Student: The target is an ENTH domain-containing protein from Pancrustacea: MSTFIRRYAKYINEKAISYRTVAFDFCKVKRGKEDGTLRTMATDQLLKTLPVLQAQLDALLDFDCTANELTNGVINSAFMLLFRDLIRLFACYNDGIINLLEKYFEMNKKQITRVF

The starting binder is a nanobody: QVQLVESGGGSVQAGGSLRLSCAASGSTSGIIIMGWFRQAPGKEREGVAALAVFIGYAYYANSVKGRFTVSLDNAKNTVYLQMNSLKPEDTALYYCAALRFVSGSGQSYVIKYYWGQGTQVTVSA

This is the structural model for those sequences.
């Protein structure tokens, strides 16, 4: 129980930090036709945004619930909500990575080694 | 640190095939893209093919689509470039490159780019 609560608090904190950094919630970003989607994001913004998204994904992927932990109804319900977030974040991540991959051919070492 | 070692280059006549390999070693966790660039004498380095490691999505330069295929052996951290129907225009030094997310200060990541030494491909008319 305390391990789950600690991991959940870590994810919520990363989500709050991410929102303050990039001014939107990745779970609510529409795909495709909207300005600011990761699929069409410009290189400078993309290089700032993808590491932030990666941090959220890493926090979610730290969840490793055993069968025993999943028998708790509260933990099970919270896990299903986190799973929905994971699906949306991964879709955003895929869009961002495809965009980055297309820009990969045009990048130089200076642009890639820049730190935020 | 990540080390990239290319192999499989050589000389071949037009219409022939070669398979390049790039083995990644060292701190390979966090590699998100592996791919291939090439540079012919007197020309700028250009992208050839790349693979998004976790999603399996491949991206190709228009000049090589349908002829080249990039693939990954996850167990060996090795990316391959199968080059078919080779043309003299494909003659170049071929470099493997990788993008890796590395933990930065605090709660952020940085993106690092790694290059191999290159392997020569020469296609005779």
């Amino acid at each position: 129980m305390s391990t789950f609560i600690r991991r959940y608090a870590k994810y919520i904190n990363e989500k709050a930090i991410s929102y303050r950094t990039v001014a939107f919630d990745f779970c609510k970003v529409k795909r495709g036709k909207e300005d600011g989607t990761l699929r069409t994001m410009a290189t400078d913004q993309l290089l700032k945004t993808l590491p932030v998204l990666q941090a959220q994904l890493d926090a979610l992927l730290d969840f490793d619930c055993t069968a025993n932990e999943l028998t708790n109804g509260v933990i099970n319900s919270a896990f299903m909500l986190l799973f929905r977030d994971l699906i949306r974040l991964f879709a955003c991540y895929n869009d961002g990575i495809i965009n980055l991959l297309e820009k990969y051919f045009e990048m130089n070492k200076k642009q890639i080694t820049r730190v935020f | 640190q990540v080390q990239l070692v290319e192999s499989g280059g050589g000389s071949v006549q037009a219409g022939g095939s070669l398979r390049l390999s790039c083995a990644a070693s060292g701190s390979t966790s966090g590699i998100i893209i592996m791919g291939w660039f090439r540079q012919a004498p007197g020309k700028e380095r250009e992208g050839v093919a790349a693979l998004a490691v976790f999603i399996g999505y491949a991206y190709y330069a228009n000049s090589v689509k349908g002829r080249f295929t990039v693939s990954l052996d996850n167990a060996k951290n090795t990316v391959y470039l199968q080059m078919n129907s080779l043309k003299p225009e494909d003659t170049a030094l071929y470099y493997c490159a990788a993008l890796r997310f590395v933990s930065g200060s605090g709660q952020s990541y940085v993106i690092k780019y790694y290059w191999g030494q290159g392997t020569q491909v020469t296609v005779s008319a």

Numbering runs sequentially along each chain, without an antibody scheme. How does the binder sit?

Tutor: It lies against a mostly helical surface. Binder I33, F37, A50, Y59 and L99 gather around target L100, L101, Y104 and F105, while F101, Y109 and I111 in CDR3 cover the target's L47 to D58 stretch. All structures and binding effects here are a model's plausible estimates, not measurements.

Student: Changes always name binder residues, and their partners belong to the target. Initially, I32 in CDR1 and A52 in CDR2 only graze the area around target I97. Does I32V with A52Y bring stronger predicted binding than the start, our reference?

Tutor: No, predicted binding weakens, and the model cannot place the binder confidently. Tyrosine may be too bulky there, but no reliable contacts confirm that.

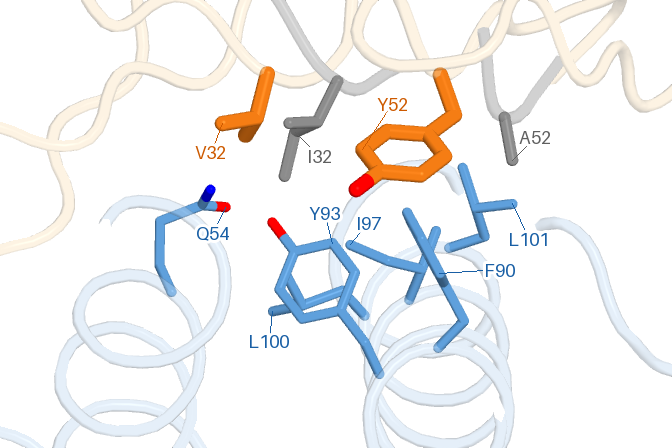
I32V and A52Y near target Y93, I97 and L101, with old side chains gray, new ones orange and target residues blue. Dashes in these pictures mark polar contacts in a single prediction; some don't hold up in repeat predictions, and the text doesn't count them.

Student: A50 rests against target L101, Y104 and F105, and A97's backbone hydrogen-bonds to Y104. Is the A50L, A97L variant better, worse or tied?

Tutor: A predicted tie, so the reference stays. The leucine at 50 keeps L101 and F105, while that at 97 packs against Y104 without the hydrogen bond. Extra bulk seems merely to trade contacts.

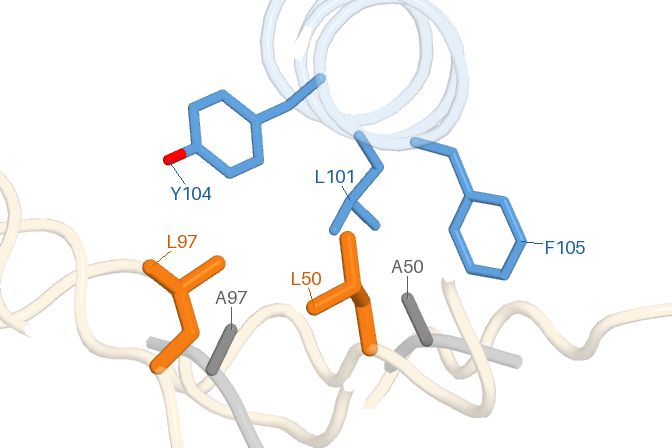
A50L and A97L with target L101, Y104 and F105.

Student: G30 has no steady partner, and Q107 brushes target E14 and I17. Determine whether predicted binding rises after G30K and Q107R.

Tutor: Yes, it rises, making this the reference. K30 forms a salt bridge with target D58. R107 forms one with E14, lies against I17 and hydrogen-bonds to S18. Complementing these acidic residues probably helps, though the changes' shares are unknown.

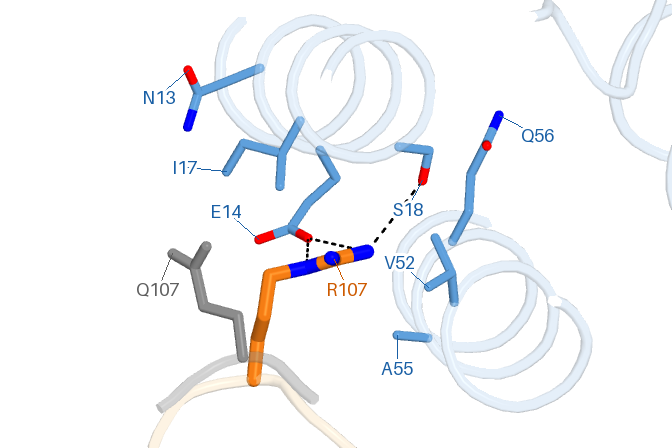
Q107R with target E14, I17 and S18.

Student: I32 skims target Y93, I97 and L100, and L51 hardly reaches L101. Do I32W and L51Q strengthen binding?

Tutor: No; predicted binding matches the reference, which stays. W32 spreads over target L50, P51, I97 and L100 and hydrogen-bonds to Q54, while Q51 remains peripheral. Binder F101 loses target L50, so losses elsewhere may offset the gains.

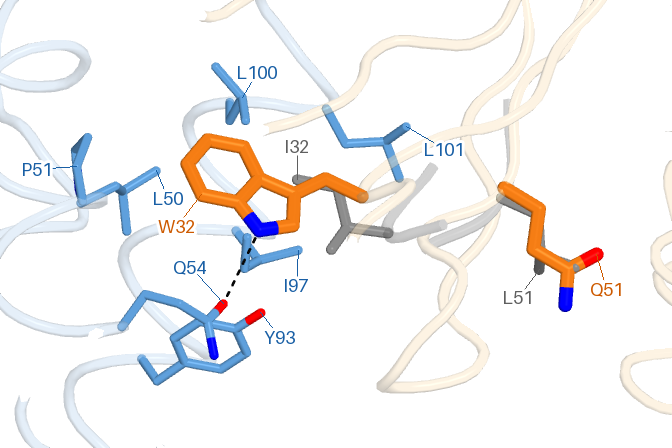
I32W and L51Q with target L50, P51, Q54, I97 and L101.

Student: With I32 still loosely engaged and Y113 against target I112, how would you tag I32L plus Y113N?

Tutor: Far better in the prediction, and our new reference. L32 settles against target I97. N113 hydrogen-bonds to Y104 and packs against it, I112 and F116. The smaller polar residue may fit more closely, but either change could drive the gain.

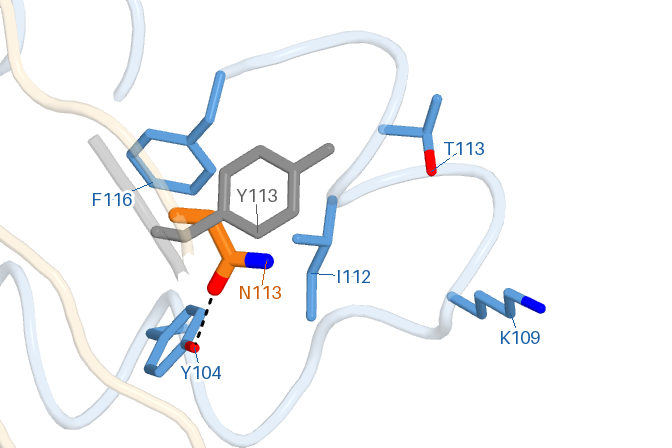
Y113N with target Y104, I112 and F116.

Student: L32 touches target I97, and Y59 covers L101, E102 and F105. Does binding rise after L32R and Y59F?

Tutor: No, it is predicted to stay flat, so neither is kept. R32 retains I97 and hydrogen-bonds to Q54 and Y93. F59 keeps the same partners, suggesting that the hydroxyl is dispensable.

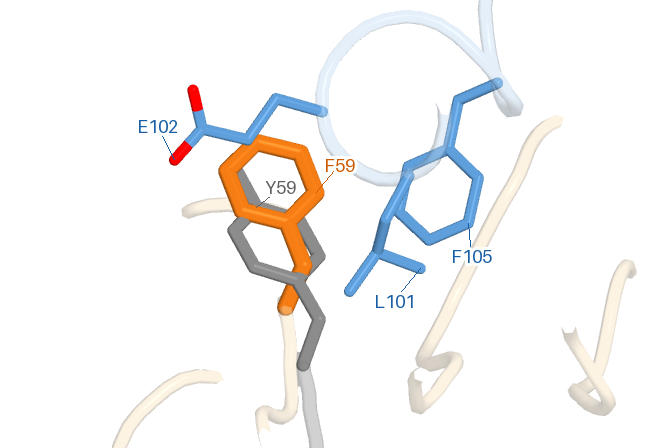
Y59F with target L101, E102 and F105.

Student: A58 has no lasting contact, and I111 leans on target F116. Do A58T and I111F bring stronger binding?

Tutor: Yes, stronger binding is predicted, and both enter the reference. F111 reaches target L47, L50, P51, L100 and F116. Filling that hydrophobic patch is the likely explanation, although T58, still without a steady partner, could act indirectly.

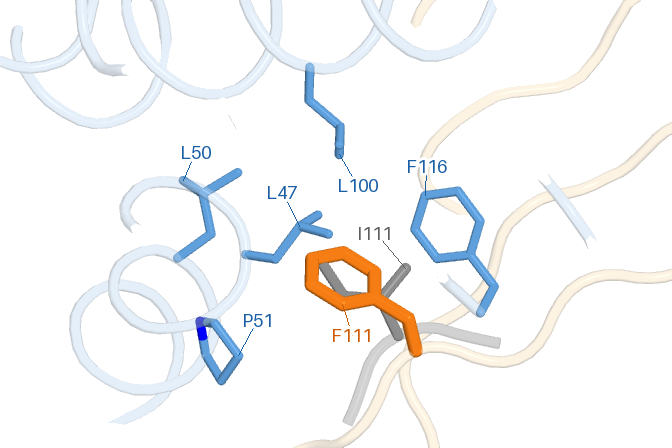
I111F with target L47, L50, P51, L100 and F116.

Student: L99 touches target L100, Y104 and F116. Y109 lies along P51, Q54 and A55 and hydrogen-bonds to D58. Which tag fits L99F with Y109D?

Tutor: Far worse, by prediction, so the reference stands. F99 exchanges F116 for M107, and D109 loses the tyrosine's contacts. Removing a ring and introducing negative charge where target D58 was a partner plausibly hurts.

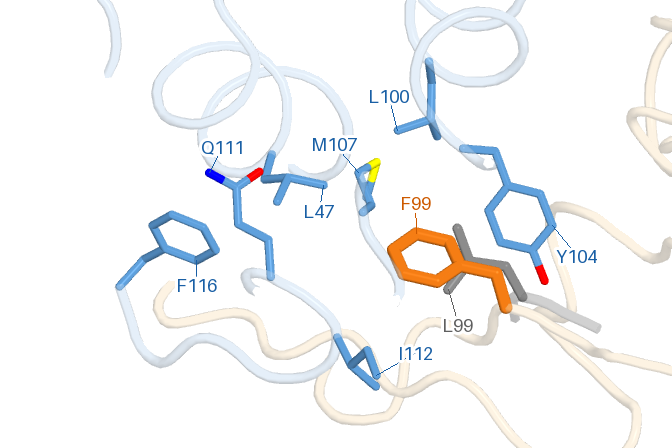
L99F with target L100, Y104, M107 and F116.

Student: Y59 covers target L101, E102 and F105, while F101 meets L50, P51 and Q54. Determine whether binding rises after Y59N and F101Q.

Tutor: No, predicted binding falls, and both are dropped. N59 retains only target L101, adding a backbone hydrogen bond, and Q101 retains only P51. These polar side chains apparently cannot replace the rings' coverage.

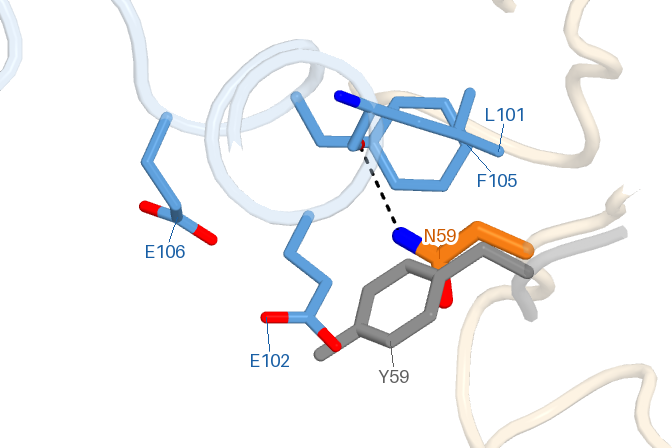
Y59N with target L101, E102 and F105.

Student: K30 pairs with target D58, and L32 touches I97. Do K30Y and L32F improve on the reference?

Tutor: No, predicted binding weakens greatly, so it stays. F32 adds target L100, but Y30 has no steady partner. The missing salt bridge is a likely cost, though the phenylalanine may contribute.

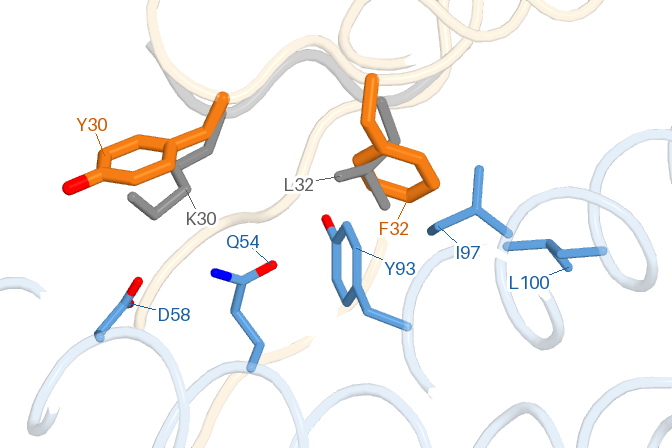
K30Y and L32F with target D58, I97 and L100.

Student: L51 grazes target L101, and F101 sits on L50, P51 and Q54. Better, worse or tied for L51M with F101H?

Tutor: Predicted worse, leaving the reference unchanged. M51 remains marginal, and H101 keeps only Q54. As with glutamine, a more polar residue seems to hold this largely hydrophobic spot poorly.

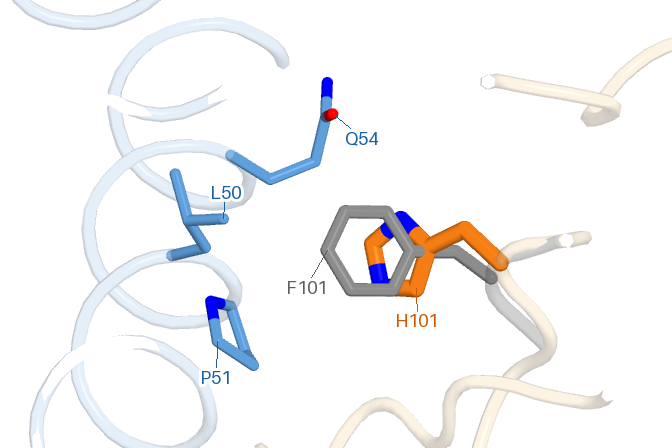
F101H with target L50, P51 and Q54.

Student: I33 contacts target L100, L101 and Y104. R107 pairs with E14, though near the like-charged K10. Does binding rise after I33M and R107I?

Tutor: No, it falls sharply in the prediction, and neither is kept. M33 has the same partners, while I107 touches I17 without a salt bridge. That points toward the lost charge, without clearing methionine.

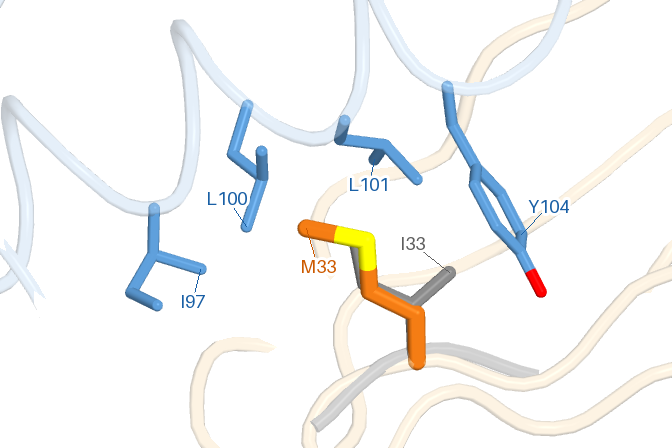
I33M with target L100, L101 and Y104.

Student: K30 and R107 pair with target D58 and E14, respectively. Do K30R and R107S give stronger binding?

Tutor: No, predicted binding weakens, so the reference holds. R30 preserves its salt bridge, but S107 scarcely reaches E14. This again suggests that positive charge at 107 matters.

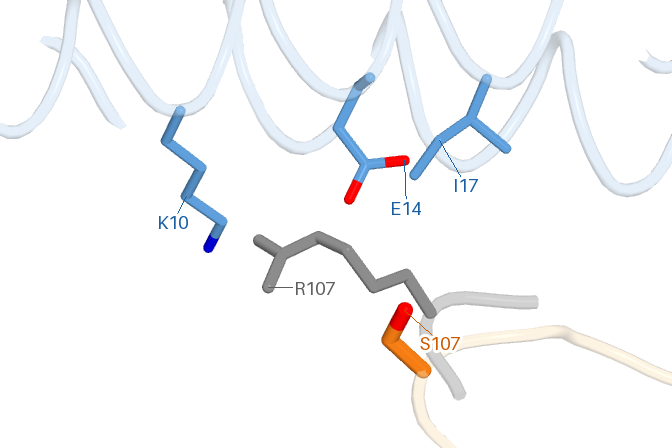
R107S with target K10, E14 and I17.

Student: L32 rests on target I97, and L51 just brushes L101. How do you tag L32G with L51F?

Tutor: Worse, as modelled, and both are discarded. Neither new residue has a steady partner, and binder K30 loses target D58. Glycine may loosen CDR1, although F51 could also disturb the fit.

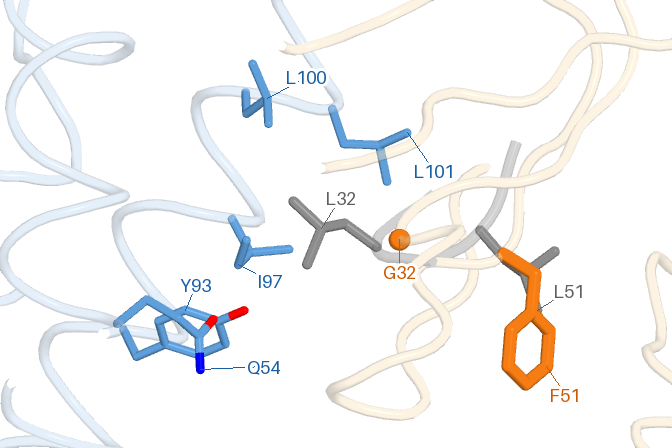
L32G and L51F near target I97 and L101.

Student: L99 meets target L100, Y104 and F116, while N113 hydrogen-bonds to Y104 and touches I112. Determine whether binding rises after L99F and N113V.

Tutor: No, it is predicted to fall steeply. F99 keeps only Y104, and V113 loses the hydrogen bond and barely reaches its neighbors. Both variants containing L99F fare poorly, but neither isolates it.

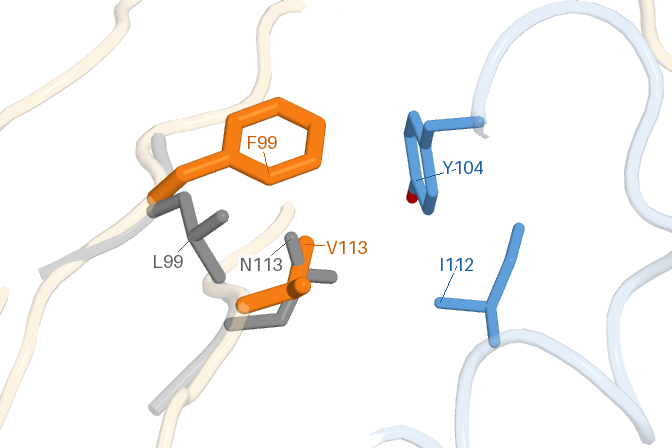
L99F and N113V with target Y104 and I112, the old binder overlaid on the new pose.

Student: Which design is best overall?

Tutor: The one carrying G30K, I32L, A58T, Q107R, I111F and Y113N. Its modelled interface is confident, and its predicted binding is far better than the start's: QVQLVESGGGSVQAGGSLRLSCAASGSTSKILIMGWFRQAPGKEREGVAALAVFIGYTYYANSVKGRFTVSLDNAKNTVYLQMNSLKPEDTALYYCAALRFVSGSGRSYVFKNYWGQGTQVTVSA

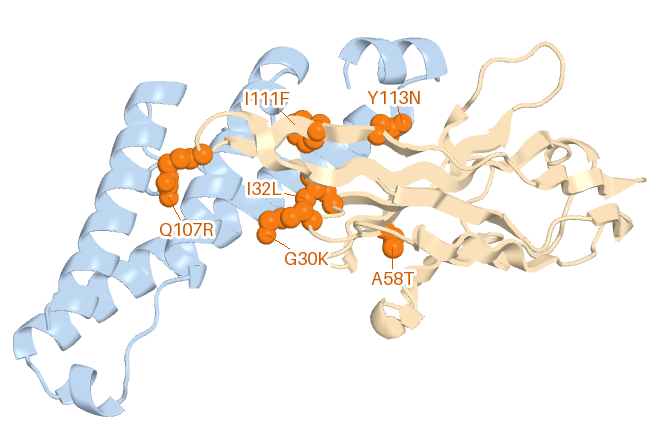
The final complex, with the target pale blue, the binder pale orange and side chains differing from the start as orange spheres.

Student: What does this target want from a binder?

Tutor: The predictions favor a hydrophobic center flanked by positive charges, though paired changes leave individual contributions uncertain. Binder I33 and L99 cover target L100 and Y104, F101 and F111 cover the patch around L50 and P51, and an aromatic at 59 spans L101 to F105. Asparagine at 113 suits target Y104, and tyrosine at 109 suits D58 and its neighbors. At the edges, lysine at 30 and arginine at 107 pair with target D58 and E14.

Position 32 appears to accept varied side chains that reach target I97, and extra contacts alone promise no gain. The predictions argue against removing either positive charge, polar replacements for F101 or Y59's ring, aspartate at 109 and valine at 113. They also suggest caution with large rings at 52 and 99, and with glycine at 32.